Mutating a nanobody against an acyl carrier protein

The target is an acyl carrier protein from Actinomadura viridis.

Target sequence: MNGTPDGARDLGAQDLGTPDLGTLTAEVERIVTGGEPIDPRRPIGEQAAADSARMVELAIVLEDELGAELPDDADLRTLSVADLLALLP

Starting nanobody, numbered sequentially along the chain: QVQLQESGGGLVQAGGSLRLSCTYSGQTFNIIKMGWFRQAPGKERETVATIVFAVGLPQYADAVKGRFTISRDNAKDTVYLEMNSLKPEDTAVYYCASLVVIDEYTEETNWGQGTQVTVSS

In silico complex, binder last:
């Protein structure tokens, strides 16, 4: 047993409606890059020239559809998809 | 692999305070969130508090808001849970956990062994 207590919820995508890393990456690719692959461990802005409209759409999806609480001054271009996963409930 | 070491648990009277520590080591570059969970006898484990590494954003269960504080000391590779105004219902084994990115598609939660907190009336 890897130290996982019985019946426990983990920190990640074990809840219904919470995507795993691969699923979230695909959604970010759809919104930000139009489907071009990105590395989920690197900042989004280093991999895509995402304009502000696409970044606003991403913020809306994260908050409204996925329940994220984003810091008021967060610049999502400085975050990786893995960082975004951590922001989901 | 990420290794977690908890400390700071113990026996305290109601209204008292404790600070739990969780030191993390190993492949820690892949940690994106850490948190504290607790499990009382006969109950399911529940989330207490989490902290998102990239932005330092804490989140708390309703039952502990205003009483508990999660924080991270980057220099010491340690996450803390400061517990104040402790109540008998806070009695539980407290577990540190880390959310770790394994590869491009997967993430995994690693768990500590737990530390007992007992709050007497």
């Amino acid at each position: 047993m890897n130290g996982t207590p019985d019946g426990a919820r983990d920190l990640g995508a074990q809840d219904l409606g919470t995507p795993d890393l691969g699923t979230l990456t695909a959604e970010v690719e759809r919104i930000v890059t139009g489907g071009e692959p990105i590395d989920p461990r690197r900042p989004i802005g280093e991999q895509a020239a995402a304009d502000s409209a696409r970044m606003v759409e991403l913020a809306i999806v994260l908050e409204d559809e996925l329940g994220a609480e984003l810091p008021d001054d967060a610049d999502l271009r400085t975050l990786s998809v893995a960082d975004l996963l951590a922001l989901l409930p | 692999q990420v290794q977690l070491q908890e400390s700071g648990g113990g026996l305290v009277q109601a209204g008292g305070s404790l600070r739990l520590s969780c030191t993390y080591s190993g492949q820690t570059f892949n940690i994106i969130k850490m948190g504290w969970f607790r499990q009382a006898p006969g109950k399911e484990r529940e989330t207490v508090a989490t902290i998102v590494f990239a932005v330092g954003l804490p989140q708390y269960a309703d039952a502990v808001k205003g009483r508990f504080t999660i924080s991270r000391d980057n220099a010491k590779d340690t996450v803390y849970l400061e517990m104040n105004s402790l109540k008998p219902e806070d009695t539980a084994v407290y577990y540190c956990a880390s959310l770790v990115v394994i590869d491009e598609y997967t993430e995994e939660t690693n768990w500590g062994q737990g530390t007992q907190v007992t709050v007497s009336s």

All structures and outcomes here are computed predictions, and none comes from an experiment.

Variant 1. E104D+T106S changes CDR3 of the starting binder, where E104 rests on target P40 near the negative D39, and T106 grazes target L21. Predicted binding is improved, making this the current lead. D104 keeps those neighbours and adds a salt bridge to target R41, while S106 still grazes L21. The bridge is the likeliest cause, though the mutations are not tested separately.

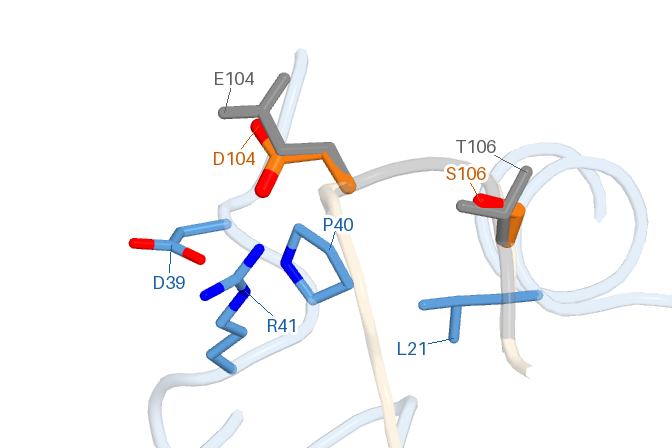
E104D+T106S near target L21, D39, P40 and R41, with old side chains gray, new ones orange and target residues blue. In every panel, a dashed line is a polar contact in that particular model; the description keeps to bonds found in a majority of the models.

Variant 2. Y105L+E107D alters Y105, whose backbone hydrogen-bonds to that of target G22, and E107, which lies against target D20 and L85 and bonds to the L21 backbone. Predicted binding is reduced. Both hydrogen bonds survive, and D107 trades its D20 contact for a bond to target Q14. These contacts offer no clear explanation.

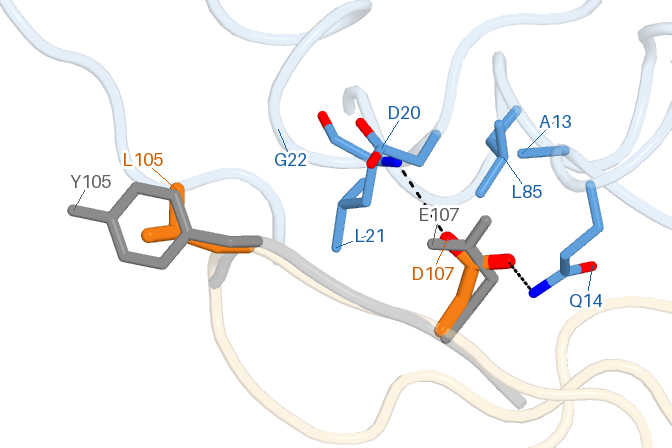
Y105L+E107D with target Q14, D20, L21, G22 and L85.

Variant 3. T109Y replaces a CDR3 threonine that sits against target L11. With predicted binding improved, this becomes the current lead. Y109 has no lasting target contact, and binder F37, A97 and L99 also lose L11. Holding that part of the target's N-terminal stretch therefore seems unnecessary, although the contacts do not explain the gain.

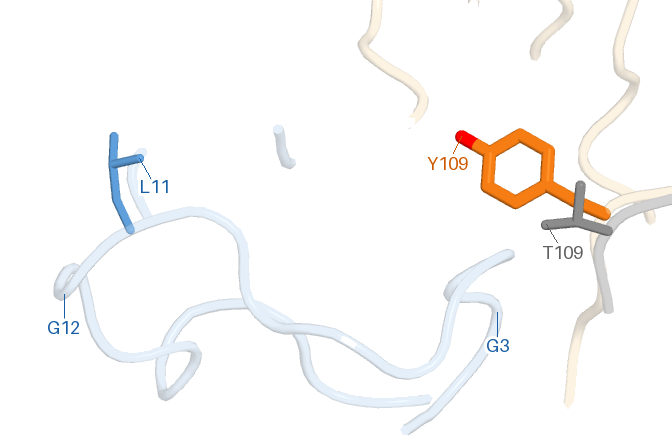
T109Y with target G3, L11 and G12.

Variant 4. Y109L puts leucine in place of that tyrosine, which has no consistent partner on the target. Predicted binding is reduced. L109 only brushes target R9. The ring may matter for the binder's own loop shape, which interface contacts would not reveal.

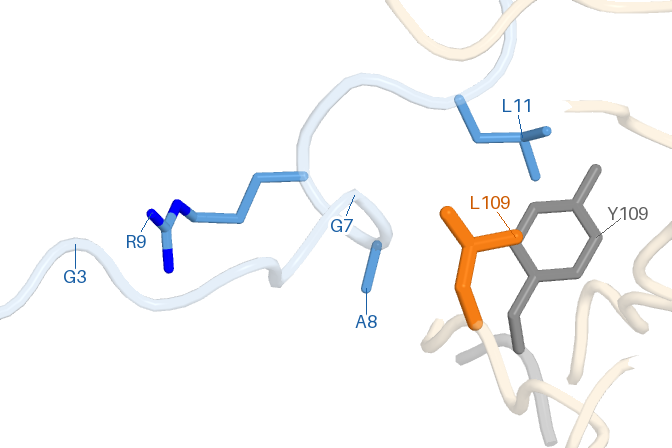
Y109L with target G7, A8, R9 and L11.

Variant 5. I32L+D104R changes I32 in CDR1, nestled against target A82 and A86, and D104, which touches target P40 and pairs with R41. Predicted binding is sharply reduced. L32 loses A86, and R104 keeps only P40; new contacts elsewhere do not compensate. Swapping a salt bridge for a positive charge near R41 is plausibly costly, but L32 may share the blame.

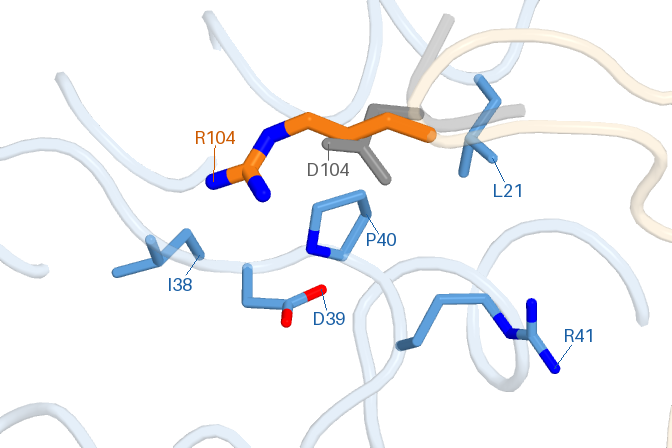
D104R with target L21, D39, P40 and R41.

Variant 6. Y109I places a beta-branched side chain where the current lead's tyrosine makes no persistent target contact. Predicted binding is reduced, so Y109 stays. I109 regains target L11, and binder I32 picks up target L85. Tyrosine outperforms threonine, leucine and isoleucine here, apparently for reasons other than direct contact.

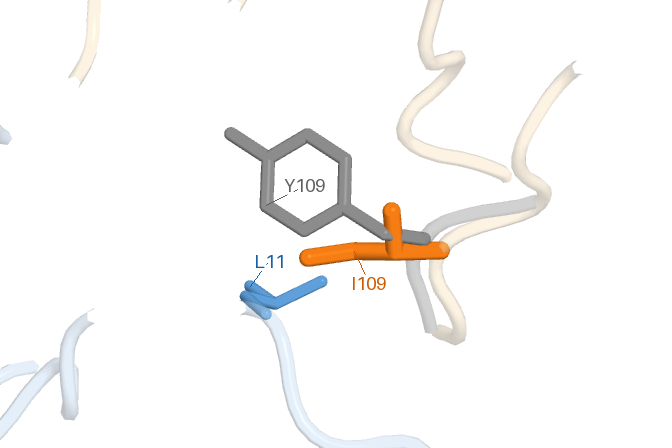
Y109I near target L11, with the old binder laid onto the new pose.

Variant 7. I102G removes a CDR3 side chain that only skims target R41. Predicted binding is greatly reduced. The binder shifts: the G102 backbone and D103 engage R41, while D104 loses both that salt bridge and target P40. Glycine is flexible, so the isoleucine may have been holding the loop in shape.

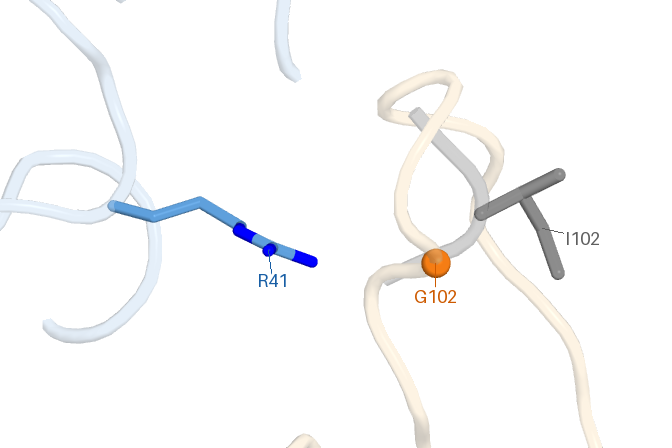
I102G beside target R41.

Variant 8. I32L+D103E changes I32, which contacts target A82 and A86, and D103, which lightly touches target L21 and R41. Predicted binding is much reduced. No reliable placement of the binder emerges, so new contacts cannot be read. Both variants containing I32L fare badly, which casts suspicion on it without isolating it.

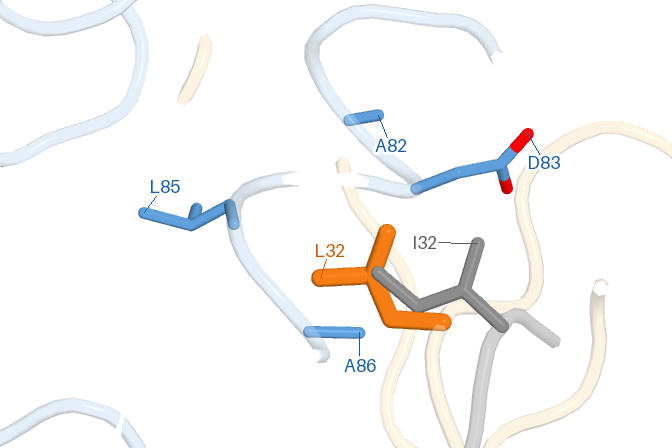
I32L with target A82, D83, L85 and A86.

Variant 9. L57F+E107A changes L57 in CDR2, which leans on target P71, and E107, which meets target D20, L21 and L85. Predicted binding is improved, and both mutations join the current lead. F57 covers target E69 as well as P71. A107 only grazes L21 and L85, and binder Y105 gains a backbone hydrogen bond to L21. The broader ring may help, as may removing an acid beside D20; their shares are unknown.

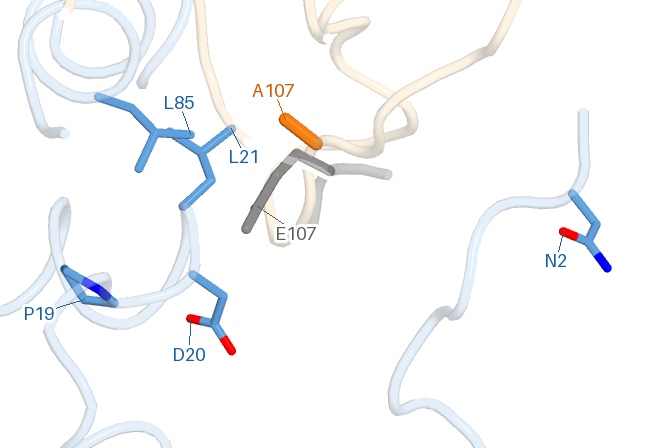
E107A with target P19, D20, L21 and L85.

Variant 10. V101L+S106D alters V101, which rests against target R41, and S106, in faint contact with target L21. The pair leaves predicted binding reduced. L101 moves to target A82, which binder I32 loses, and D106 sits near the negative target D20. Crowding at A82 and charge repulsion are both plausible causes.

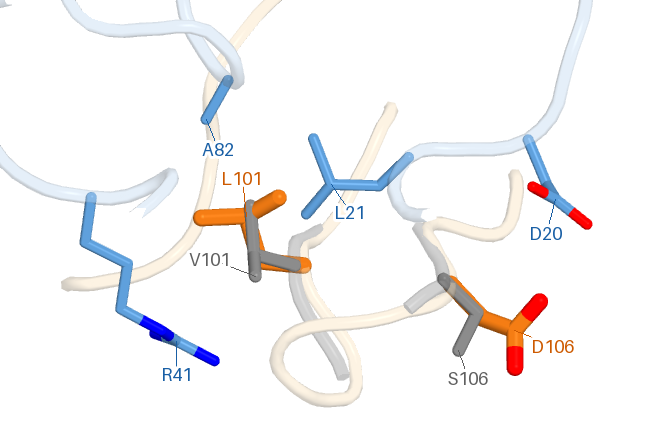
V101L+S106D with target D20, L21, R41 and A82.

Variant 11. I102V trims one carbon from the isoleucine that skims target R41. Predicted binding is essentially unchanged, and the current lead keeps I102. V102 makes the same faint contact. Set beside glycine, this suggests that a beta-branched side chain is enough to support the loop.

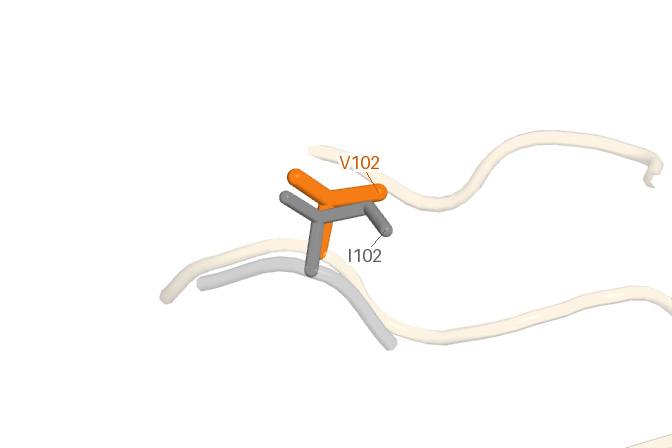
I102V, with no target residue close enough to be drawn.

Variant 12. D103R reverses the charge of a residue at the fringe of target L21 and R41. Predicted binding is strongly reduced. R103 no longer touches R41, and binder Y105 loses its backbone bond to L21 while settling against target G22, T25 and P40. Repulsion from R41, or the added length, may disturb the loop.

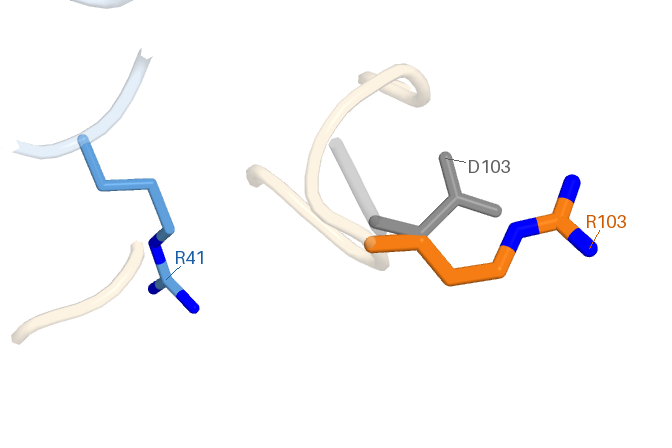
D103R beside target R41.

Variant 13. D103N makes that same aspartate, lightly touching target L21 and R41, a neutral amide. Predicted binding is about unchanged, and D103 is retained. N103 keeps both light contacts. The negative charge thus looks dispensable, and arginine's penalty probably comes from its positive charge or size.

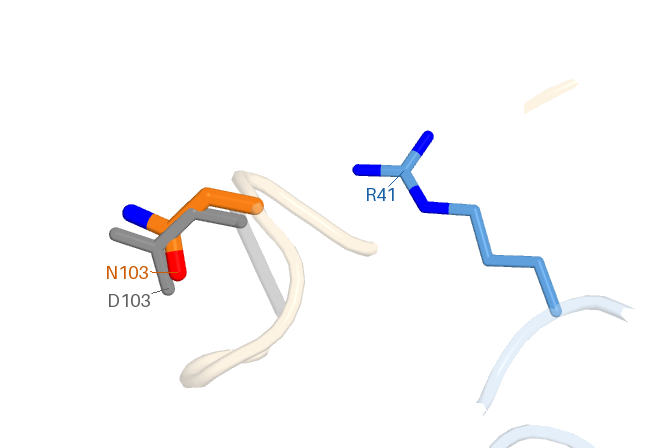
D103N beside target R41.

Variant 14. I32D+V101Y replaces two hydrophobic residues, I32 on target A82 and A86 and V101 on target R41. Predicted binding is heavily reduced. The binder repositions, with Y101 covering target A82, L85 and A86. D32 pairs with R41 but lies near the negative target D83, and binder D104 loses R41 and P40. The new salt bridge apparently cannot make up for the disrupted arrangement.

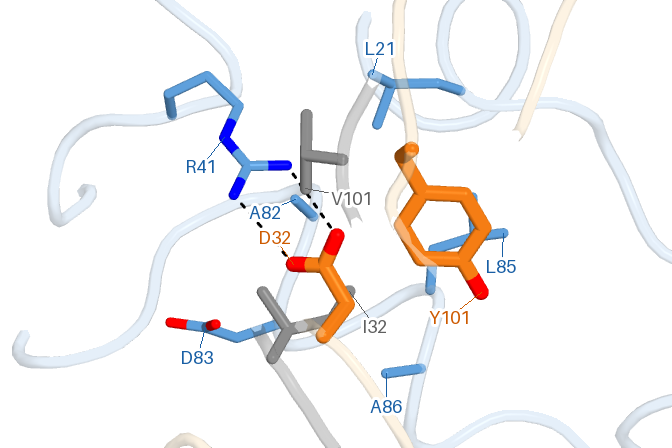
I32D+V101Y with target L21, R41, A82, D83, L85 and A86.

Variant 15. F57R exchanges the ring lying on target E69 and P71 for a positive side chain. Predicted binding is reduced. R57 only brushes target E69, L70 and P71 and forms no salt bridge. This patch seems to reward a flat nonpolar surface more than an opposite charge.

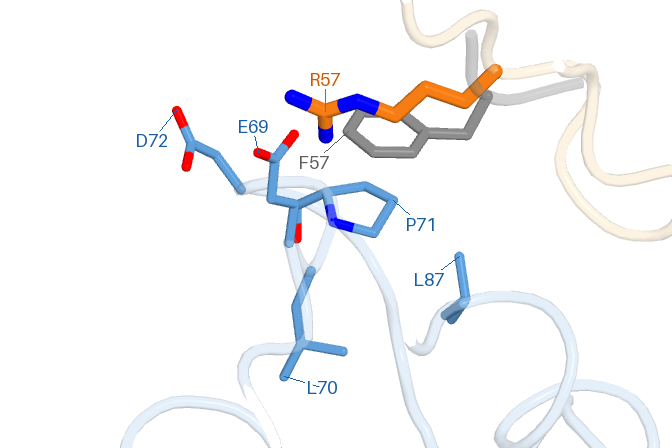
F57R with target E69, L70, P71, D72 and L87.

Variant 16. V52P+D104E changes V52 in CDR2, seated on target A86 and L87, and D104, the partner of target P40 and R41. Here predicted binding is reduced. P52 keeps both contacts, but E104 loses the salt bridge and binder Y105 its backbone bond to target L21. As in variant 1, the shorter acid seems to fit R41 better, though proline may also cost something.

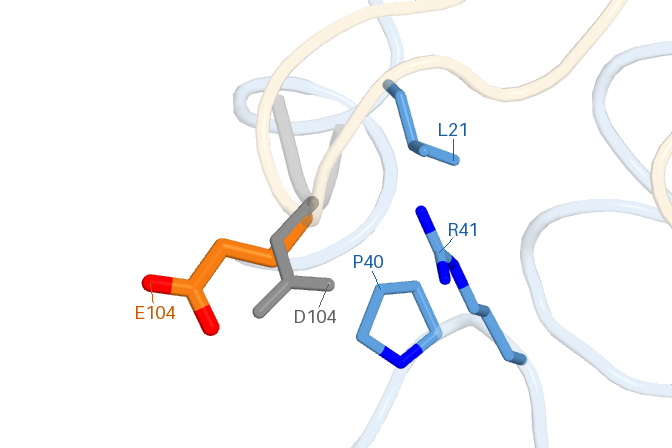
D104E with target L21, P40 and R41.

Variant 17. Q59H+A107F alters two marginal contacts, Q59 near target E69 and L87 and A107 near target L21 and L85. Predicted binding is severely reduced, and the complex cannot be modelled with confidence. Phenylalanine may be too bulky at 107, but the histidine's effect cannot be separated.

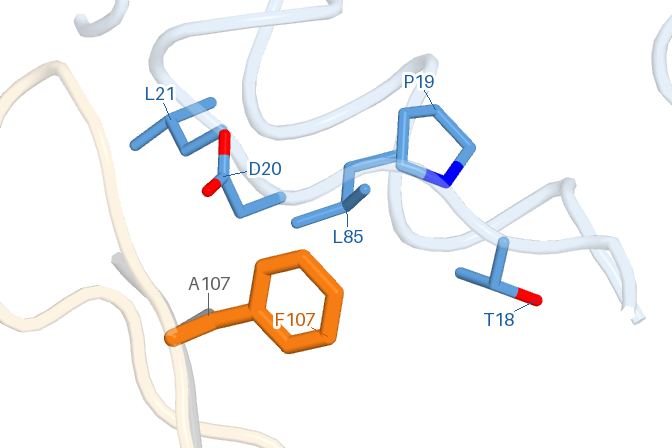
A107F near target D20, L21 and L85, with the variant laid onto the earlier design's pose.

Variant 18. K33L replaces a CDR1 lysine that touches target A86 and hydrogen-bonds to the backbone of A86 and L88. Predicted binding is reduced. L33 still touches A86 but has no side-chain donor. The lost bonds probably explain this, since exposed carbonyls at a helix end suit lysine's amino group.

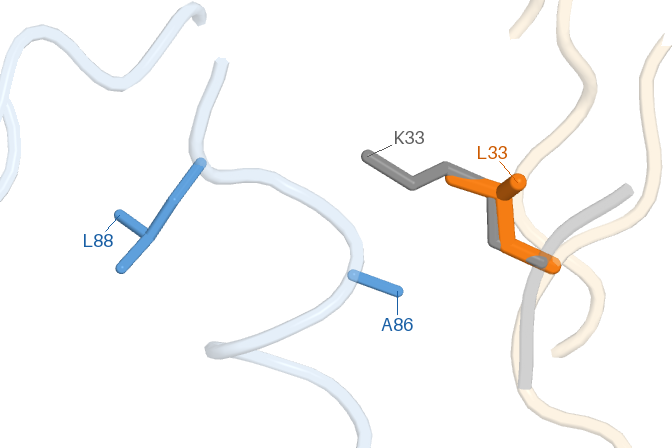
K33L with target A86 and L88.

Variant 19. I32F+F57V enlarges the residue on target A82 and A86 and shrinks the one on target E69 and P71. Predicted binding is reduced. F32 trades A86 for target D83, V57 keeps only P71, and binder Y105 loses its backbone bond to target L21. Poorer fit at either position could be responsible.

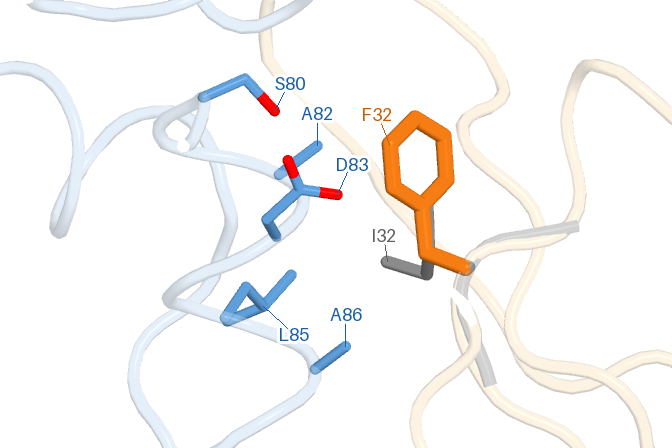
I32F with target A82, D83, L85 and A86.

The best design overall is variant 9, carrying L57F+E104D+T106S+E107A+T109Y. Its predicted binding is greatly improved over the start, and its interface is modelled with confidence.

Final sequence: QVQLQESGGGLVQAGGSLRLSCTYSGQTFNIIKMGWFRQAPGKERETVATIVFAVGFPQYADAVKGRFTISRDNAKDTVYLEMNSLKPEDTAVYYCASLVVIDDYSAEYNWGQGTQVTVSS

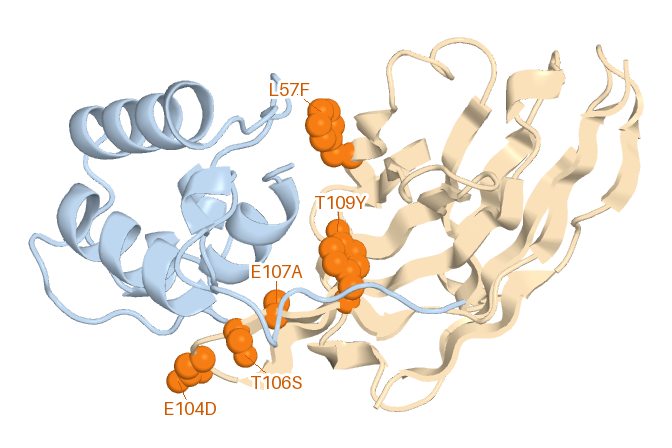
The whole final complex, with the target pale blue, the binder pale orange and side chains that differ from the start as orange spheres.

The predictions favor compact nonpolar side chains against the target's L79 to L87 stretch, supplied by binder I32, V52, A54 and V55. Every variant that replaces I32 fares worse, though always alongside another mutation. Binder K33 adds a donor for the backbone of target A86 and L88, and an aromatic ring at binder 57 suits target E69 and P71.

In CDR3, the predictions favor valine at 101 and a short acid at 104 against target R41, with the Y105 backbone bonded to target L21 and G22. They accept isoleucine or valine at 102, aspartate or asparagine at 103, and small neutral residues at 106 and 107. Tyrosine is preferred at 109 despite making no lasting contact.

The clearest things to avoid in the binder are glycine at 102, arginine at 57 or 103, leucine at 33 and aliphatic residues at 109. Paired mutations also warn, less firmly, against positive charge at 104, acids near target D20 or D83, and bulky side chains at 101 or 107.